User: The target is a GIY-YIG nuclease family protein from Bacteroidota.

Target sequence: MSYKVFVLYSHLHDRLFVGYTTSLTDYMITMNVMESDNPLYEFRPWTLIHMELFVAEEEALIRDGFLKQEIGQNYIRREVLPMFDFGS

Starting minibinder: SMEKERKKALKELRENMAAIKNGDDVLYVLLIFLPLKKFMEGSPEFEEFKKLYKKFTSKAGKKFPEIKIFFPEI

This is the structural model for those sequences.
């Protein structure tokens, strides 16, 4: 079983979200069908822009934490996000 | 050459598509497709790229309907 550290981008709201999970498919389904106070619901739609796989949960947690900090967020905006083309 | 690199990318896309086992694999392959649009636009290879994307999203959407909402238009 692998852990995935993933990054979502809301182009309509210019927002990043970083998380980790063992099943990204289940995570994305739950996020999109929930009617809740969850900020992920409010800023839909989200595009998956990055994913890293780890065998050890501890490594995934460290990476998740880094990408959530300002340095990691700036890295995503400078190095990952420009590779994508968002329509309107 | 750019032609050679574009054709190599298409071959690798086909190989990754053939290796899909689950919904998470689909999302990984989507992450390969989406950044390549800029590289393919305006080239002779763009028509094949668009055909592969339609094939990919159609098959993946039927097998894993829960992730269809992540398939943007190209």
């Amino acid at each position: 079983m692998s852990y995935k550290v993933f990054v979502l981008y809301s182009h309509l709201h210019d927002r990043l979200f970083v998380g980790y999970t063992t099943s990204l498919t289940d995570y994305m389904i739950t996020m999109n069908v929930m009617e809740s106070d969850n900020p992920l619901y409010e800023f839909r739609p989200w595009t998956l822009i990055h994913m890293e796989l780890f065998v050890a949960e501890e490594e995934a947690l460290i990476r998740d934490g880094f990408l959530k900090q300002e340095i990691g967020q700036n890295y995503i905006r400078r190095e990952v996000l420009p590779m994508f083309d968002f329509g309107s | 050459s750019m032609e050679k690199e574009r054709k190599k990318a298409l071959k690798e896309l086909r190989e990754n598509m053939a290796a899909i086992k689950n919904g998470d694999d689909v999302l990984y392959v989507l992450l390969i497709f989406l950044p390549l649009k800029k590289f393919m636009e305006g080239s002779p290879e763009f028509e094949e790229f668009k055909k592969l994307y339609k094939k990919f999203t159609s098959k993946a959407g039927k097998k894993f309907p829960e992730i269809k909402i992540f398939f943007p238009e190209i």

Reply: All structures and binding effects here are computed estimates that would need experiments to confirm them.

User: With the starting binder as the template, how well does it bind after the substitutions D24P and L27E?

Reply: Probably less well than before. Binder D24 forms a salt bridge with target K4 and hydrogen bonds with target L24 and T25, while binder L27 rests against target L24. Proline removes the carboxylate and glutamate puts a charge beside a nonpolar side chain, so either could hurt. The variant cannot be placed reliably on the target.

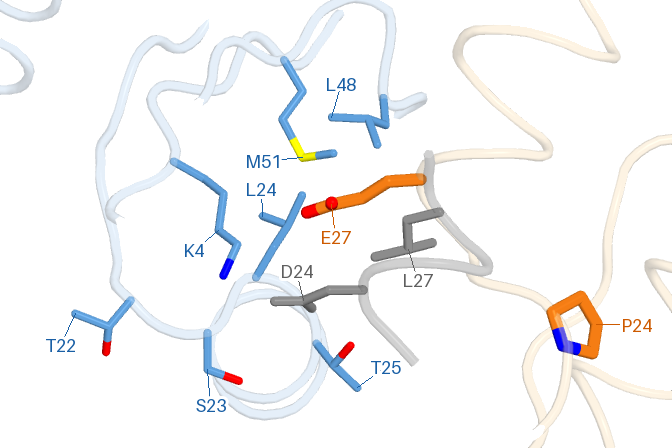
D24P and L27E are overlaid on the template's pose, with old side chains gray, new ones orange, and target K4, T22, S23, L24, T25, L48 and M51 blue. In every panel, a dashed line is a polar contact in that particular model; the text goes by what most predictions agree on, which may be fewer bonds.

User: Should the D24E, L27V variant bind worse than the template?

Reply: Yes, it is predicted to be far worse, and its position on the target is uncertain. Glutamate keeps the charge but may be too long for the hydrogen bonds of binder D24. Valine has less reach than leucine and suits a helix less well.

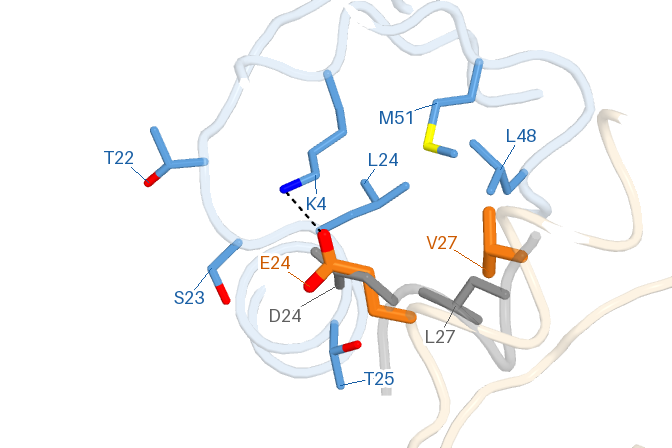
D24E and L27V are shown with target K4, T22, S23, L24, T25, L48 and M51.

User: What happens to binding with D24A and L31V?

Reply: Predicted binding gets weaker. Alanine cannot form the salt bridge to target K4, and valine may fall short of the patch that binder L31 covers, target L48 to M51 and F84. With no dependable bound structure, both reasons are inferences.

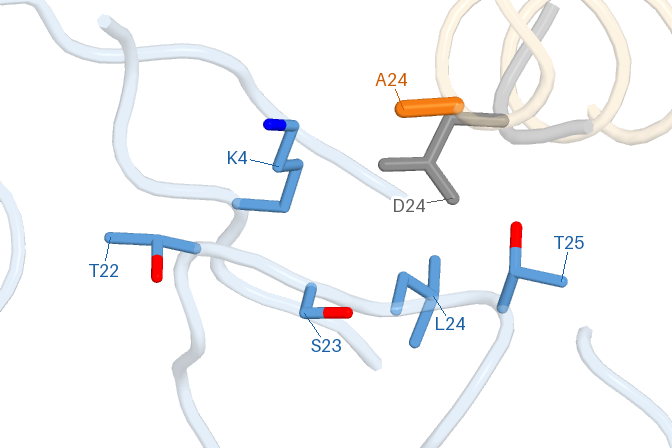
D24A is shown with target K4, T22, S23, L24 and T25.

User: Claim: the L31M variant binds better than the template. Agree or disagree?

Reply: Agree, it is predicted to bind far better and becomes the template. From the binder's second helix, M31 still lies against target strand residues L48, I49, H50 and M51, though contact with target F84 is lost. Binder Y28 also gains contact with target L53. The flexible, unbranched methionine may fit the strand more closely than leucine.

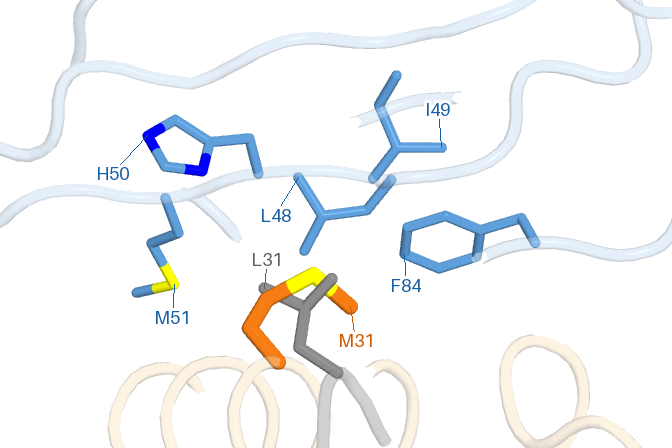
L31M is shown with target L48, I49, H50, M51 and F84.

User: After I32L, how well does it bind?

Reply: Probably about as well as before, so the template stays. Neither side chain makes lasting contact with the target, which may explain why the swap matters little.

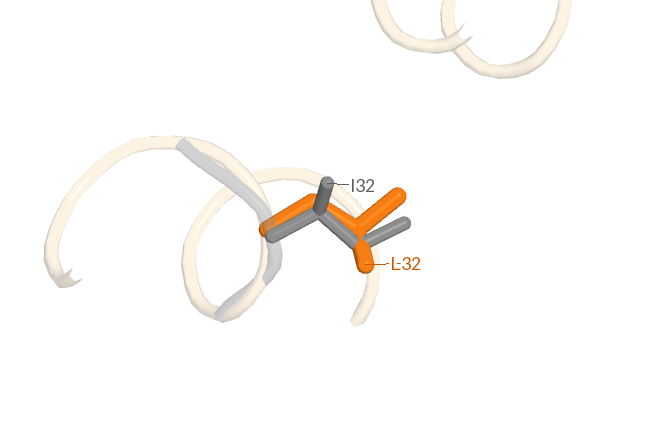
I32L is shown with no target residue near enough to draw.

User: Should the N22D, I67L variant bind worse than the template?

Reply: No, it is expected to bind about the same and is not kept. Binder position 22, in a loop, has no stable target contact in either form. In the fourth helix, binder L67 only grazes target T25, where isoleucine sits more snugly.

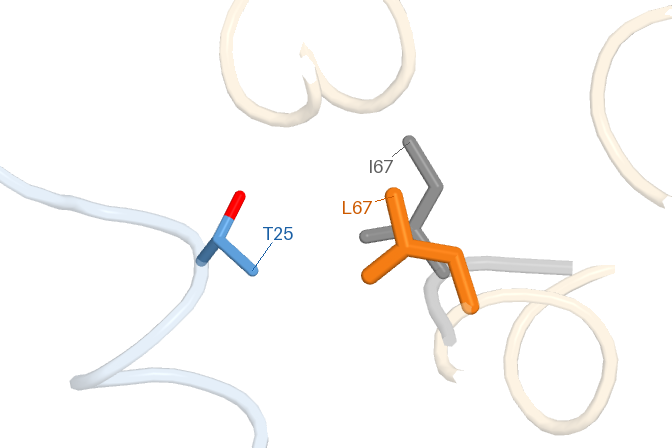
I67L is shown with target T25.

User: What happens if we go with L27F and L34F?

Reply: Predicted binding gets much weaker. Binder F27 keeps leucine's contacts with target L24, L48 and M51 and adds target M28, while binder F34 still meets target F84. However, the binder shifts, and its D24 loses the salt bridge to target K4. One or both rings may be too bulky for the original fit.

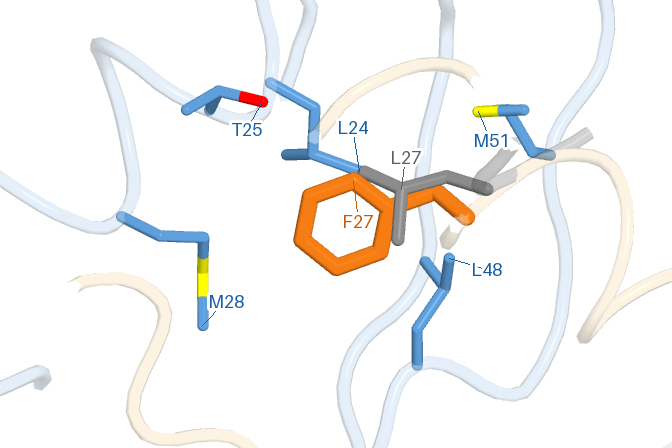
L27F is shown with target L24, T25, M28, L48 and M51.

User: Claim: the L34F, F70I variant beats the template. Agree or disagree?

Reply: Disagree; its predicted binding is far worse. Binder F70 lies against target helix residues M28 and I29, whereas isoleucine finds no lasting contact. Binder F34 stays on target F84, but binder K38 loses its hydrogen bond to the backbone of target P82. Losing the ring at 70 is a plausible cause, though L34F may contribute.

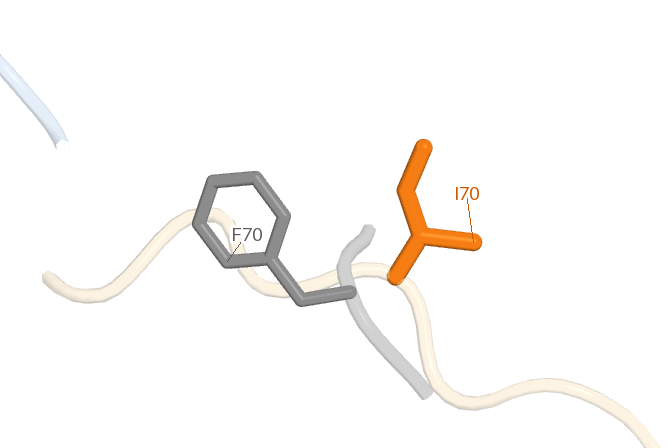
F70I is shown with the old binder overlaid on the new pose and no target residue near enough to draw.

User: How well does it bind after L27G and E66L?

Reply: Probably far less well, and no reliable bound structure emerges. Glycine removes the side chain that meets target L24, L48 and M51, and may loosen the helix. Binder E66 touches target I29 in the template, and the effect of replacing it cannot be separated out.

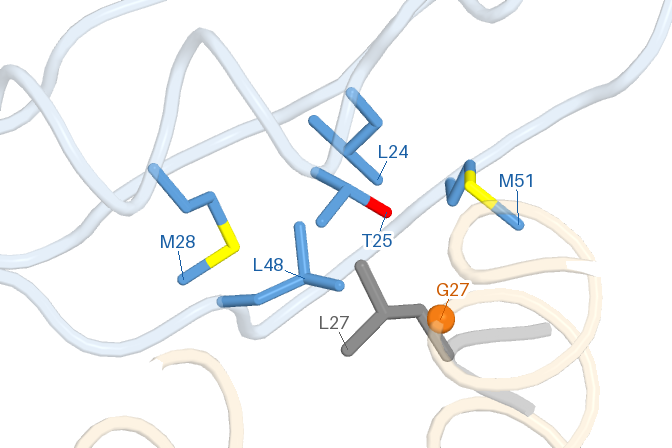
L27G is shown with target L24, T25, M28, L48 and M51.

User: Should the P35F, E66Y variant bind worse than the template?

Reply: No, it is predicted to bind better and becomes the template. Binder P35 touches target M83, while F35 reaches both M83 and F84 of the target. Binder M31 also gains contact with target F84, but binder Y66 loses glutamate's contact with target I29. Removing proline from the second helix may help, although neither substitution is isolated.

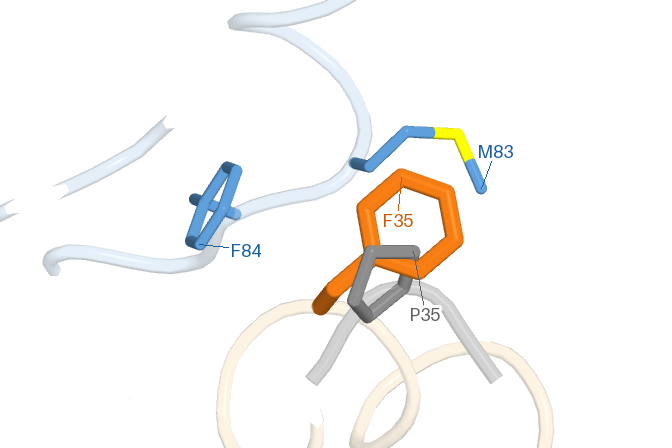
P35F is shown with target M83 and F84.

User: What happens with I67L alone?

Reply: Nothing really; predicted binding is roughly unchanged, and the template stays. Both side chains only brush target T25, so the difference in branching probably has little to act on.

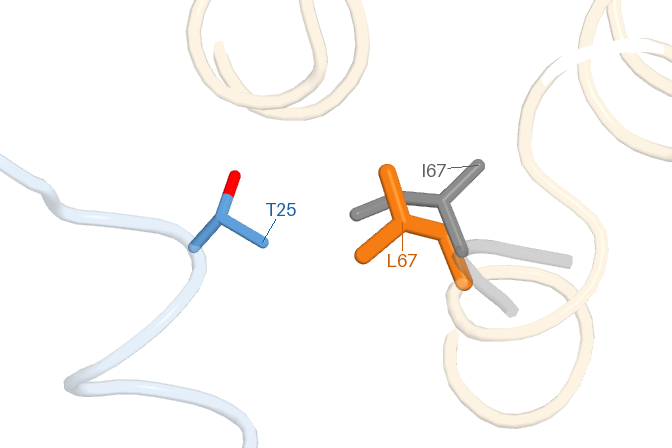
I67L is shown beside target T25.

User: Claim: the F35G, I67L variant is the better binder. Agree or disagree?

Reply: Agree, it is expected to bind better, and both substitutions enter the template. Binder G35 hardly reaches target M83 and F84, which the ring covers, and binder L67 still only skims target T25. Since I67L alone is neutral, F35G is the likelier cause. The contacts do not explain the gain, but a ring at 35 appears unnecessary.

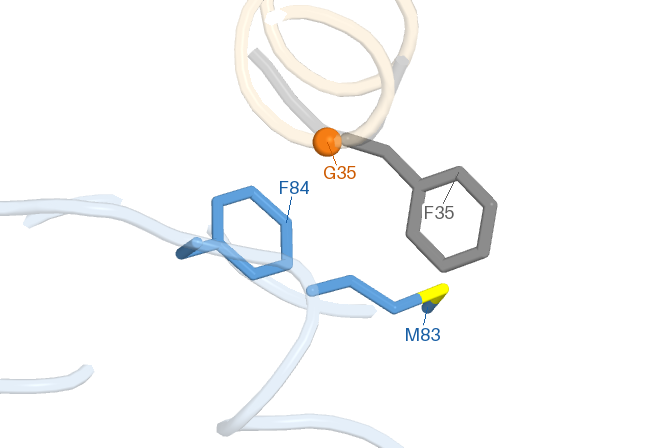
F35G is shown with target M83 and F84.

User: After L34F and F70S, how well does it bind?

Reply: Probably far less well than before. Binder F70 spans target M28, I29 and N32, and the small, polar serine holds none of them. Binder F34 keeps contact with target F84, while binder M31 loses target M51. This again suggests that F70 matters, with L34F again a possible contributor.

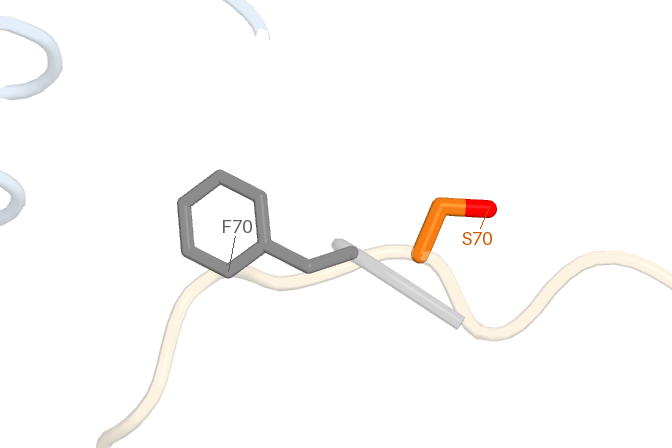
F70S is shown with the old binder overlaid on the new pose and no target residue within drawing range.

User: Should the M31I, L67T variant bind worse than the template?

Reply: Yes, far worse in the predictions. Binder I31 keeps target L48, H50 and M51 but loses I49 and F84, while binder T67, like leucine, scarcely meets target T25. The backbone of binder D24 also loses its hydrogen bond to target T25. Both new residues branch near the backbone, and either might disturb how the helices sit.

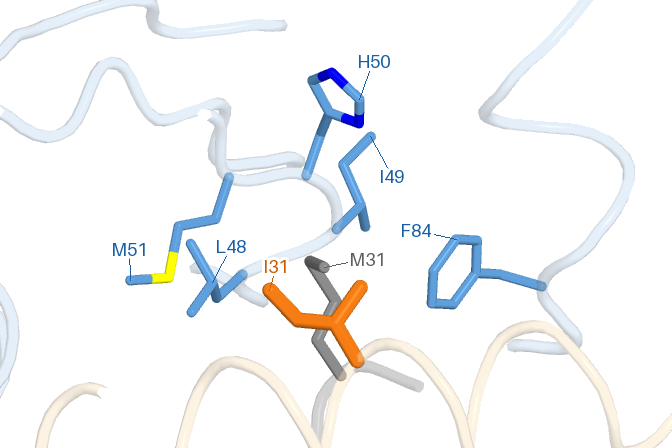
M31I is shown with target L48, I49, H50, M51 and F84.

User: What happens if we pair M31I with I69V?

Reply: Predicted binding is roughly unchanged, so the template stays. Here binder I31 holds the whole target stretch from L48 to M51, losing only F84. Binder position 69 trades a faint contact with target V33 for one with target N32. Isoleucine can therefore be tolerated at 31, suggesting that the previous loss comes from L67T or from that pairing.

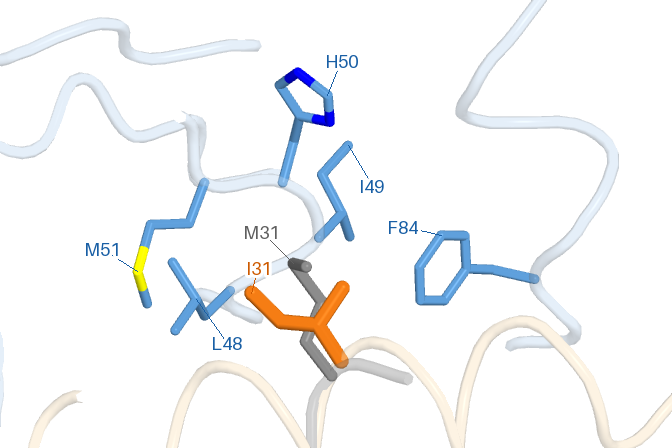
M31I is shown beside target L48, I49, H50, M51 and F84.

User: Claim: the Y28M, F70S variant improves on the template. Agree or disagree?

Reply: Disagree; it is predicted to bind far worse and has no trustworthy placement. It removes the ring of binder Y28 from target M51 and that of binder F70 from target M28, I29 and N32. Losing either broad surface could loosen the interface.

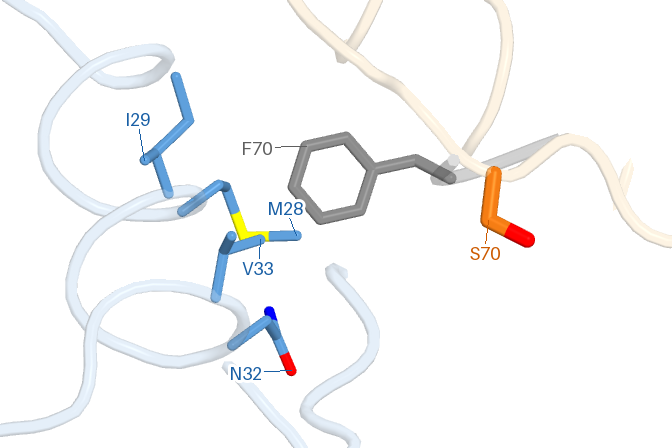
F70S is overlaid on the template's pose with target M28, I29, N32 and V33.

User: How well does it bind after G35I and F70V?

Reply: Probably far less well. Binder I35 restores close contact with target M83 and F84, but binder V70 keeps only target N32, losing M28 and I29. Valine is nonpolar yet probably too short, which fits the other replacements of F70, though G35I may add to the loss.

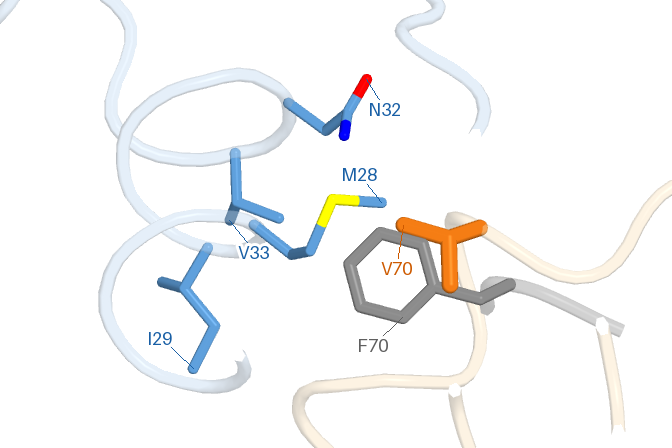
F70V is shown with target M28, I29, N32 and V33.

User: Which design ranks best overall?

Reply: The template carrying L31M, P35G, E66Y and I67L relative to the start. Its predicted binding is far better than the starting binder's, and its interface is modelled with confidence.

Final sequence: SMEKERKKALKELRENMAAIKNGDDVLYVLMIFLGLKKFMEGSPEFEEFKKLYKKFTSKAGKKFPYLKIFFPEI

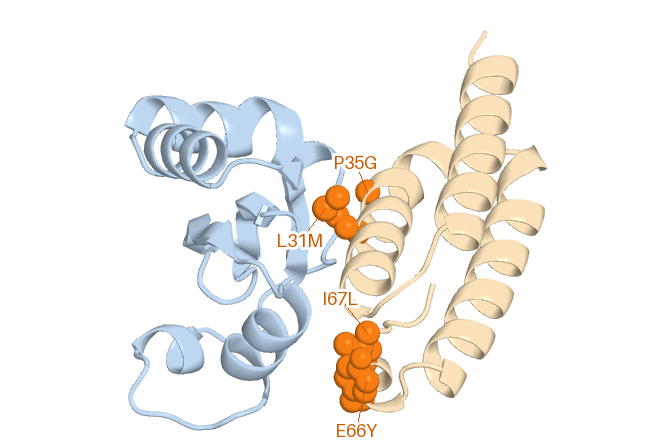
The final complex is shown with the target pale blue, the binder pale orange, and side chains that differ from the start as orange spheres.

User: What does this target want from a binder?

Reply: The predictions favor methionine at binder position 31, against the target strand from L48 to M51. It gives the only large gain traced to a single substitution, although isoleucine is tolerated in one pairing. They also favor aspartate at binder 24 for polar bonds to target K4, L24 and T25, a medium nonpolar leucine at binder 27 against target L24, and phenylalanine at binder 70 across target M28, I29 and N32. Every variant altering those three positions ranks lower, though each carries two substitutions.

Around that core, the favored design keeps binder Y28 on target M51, binder L34 on target F84, and binder K38 hydrogen-bonded to the backbone of target P82. Glycine appears preferable to phenylalanine at binder 35, and swapping isoleucine for leucine at binder 32 or 67 matters little. Within the limits of paired substitutions, the predictions argue against replacing the binder's D24, making 27 smaller, charged or bulkier, placing phenylalanine at 34 or threonine at 67, and shrinking F70.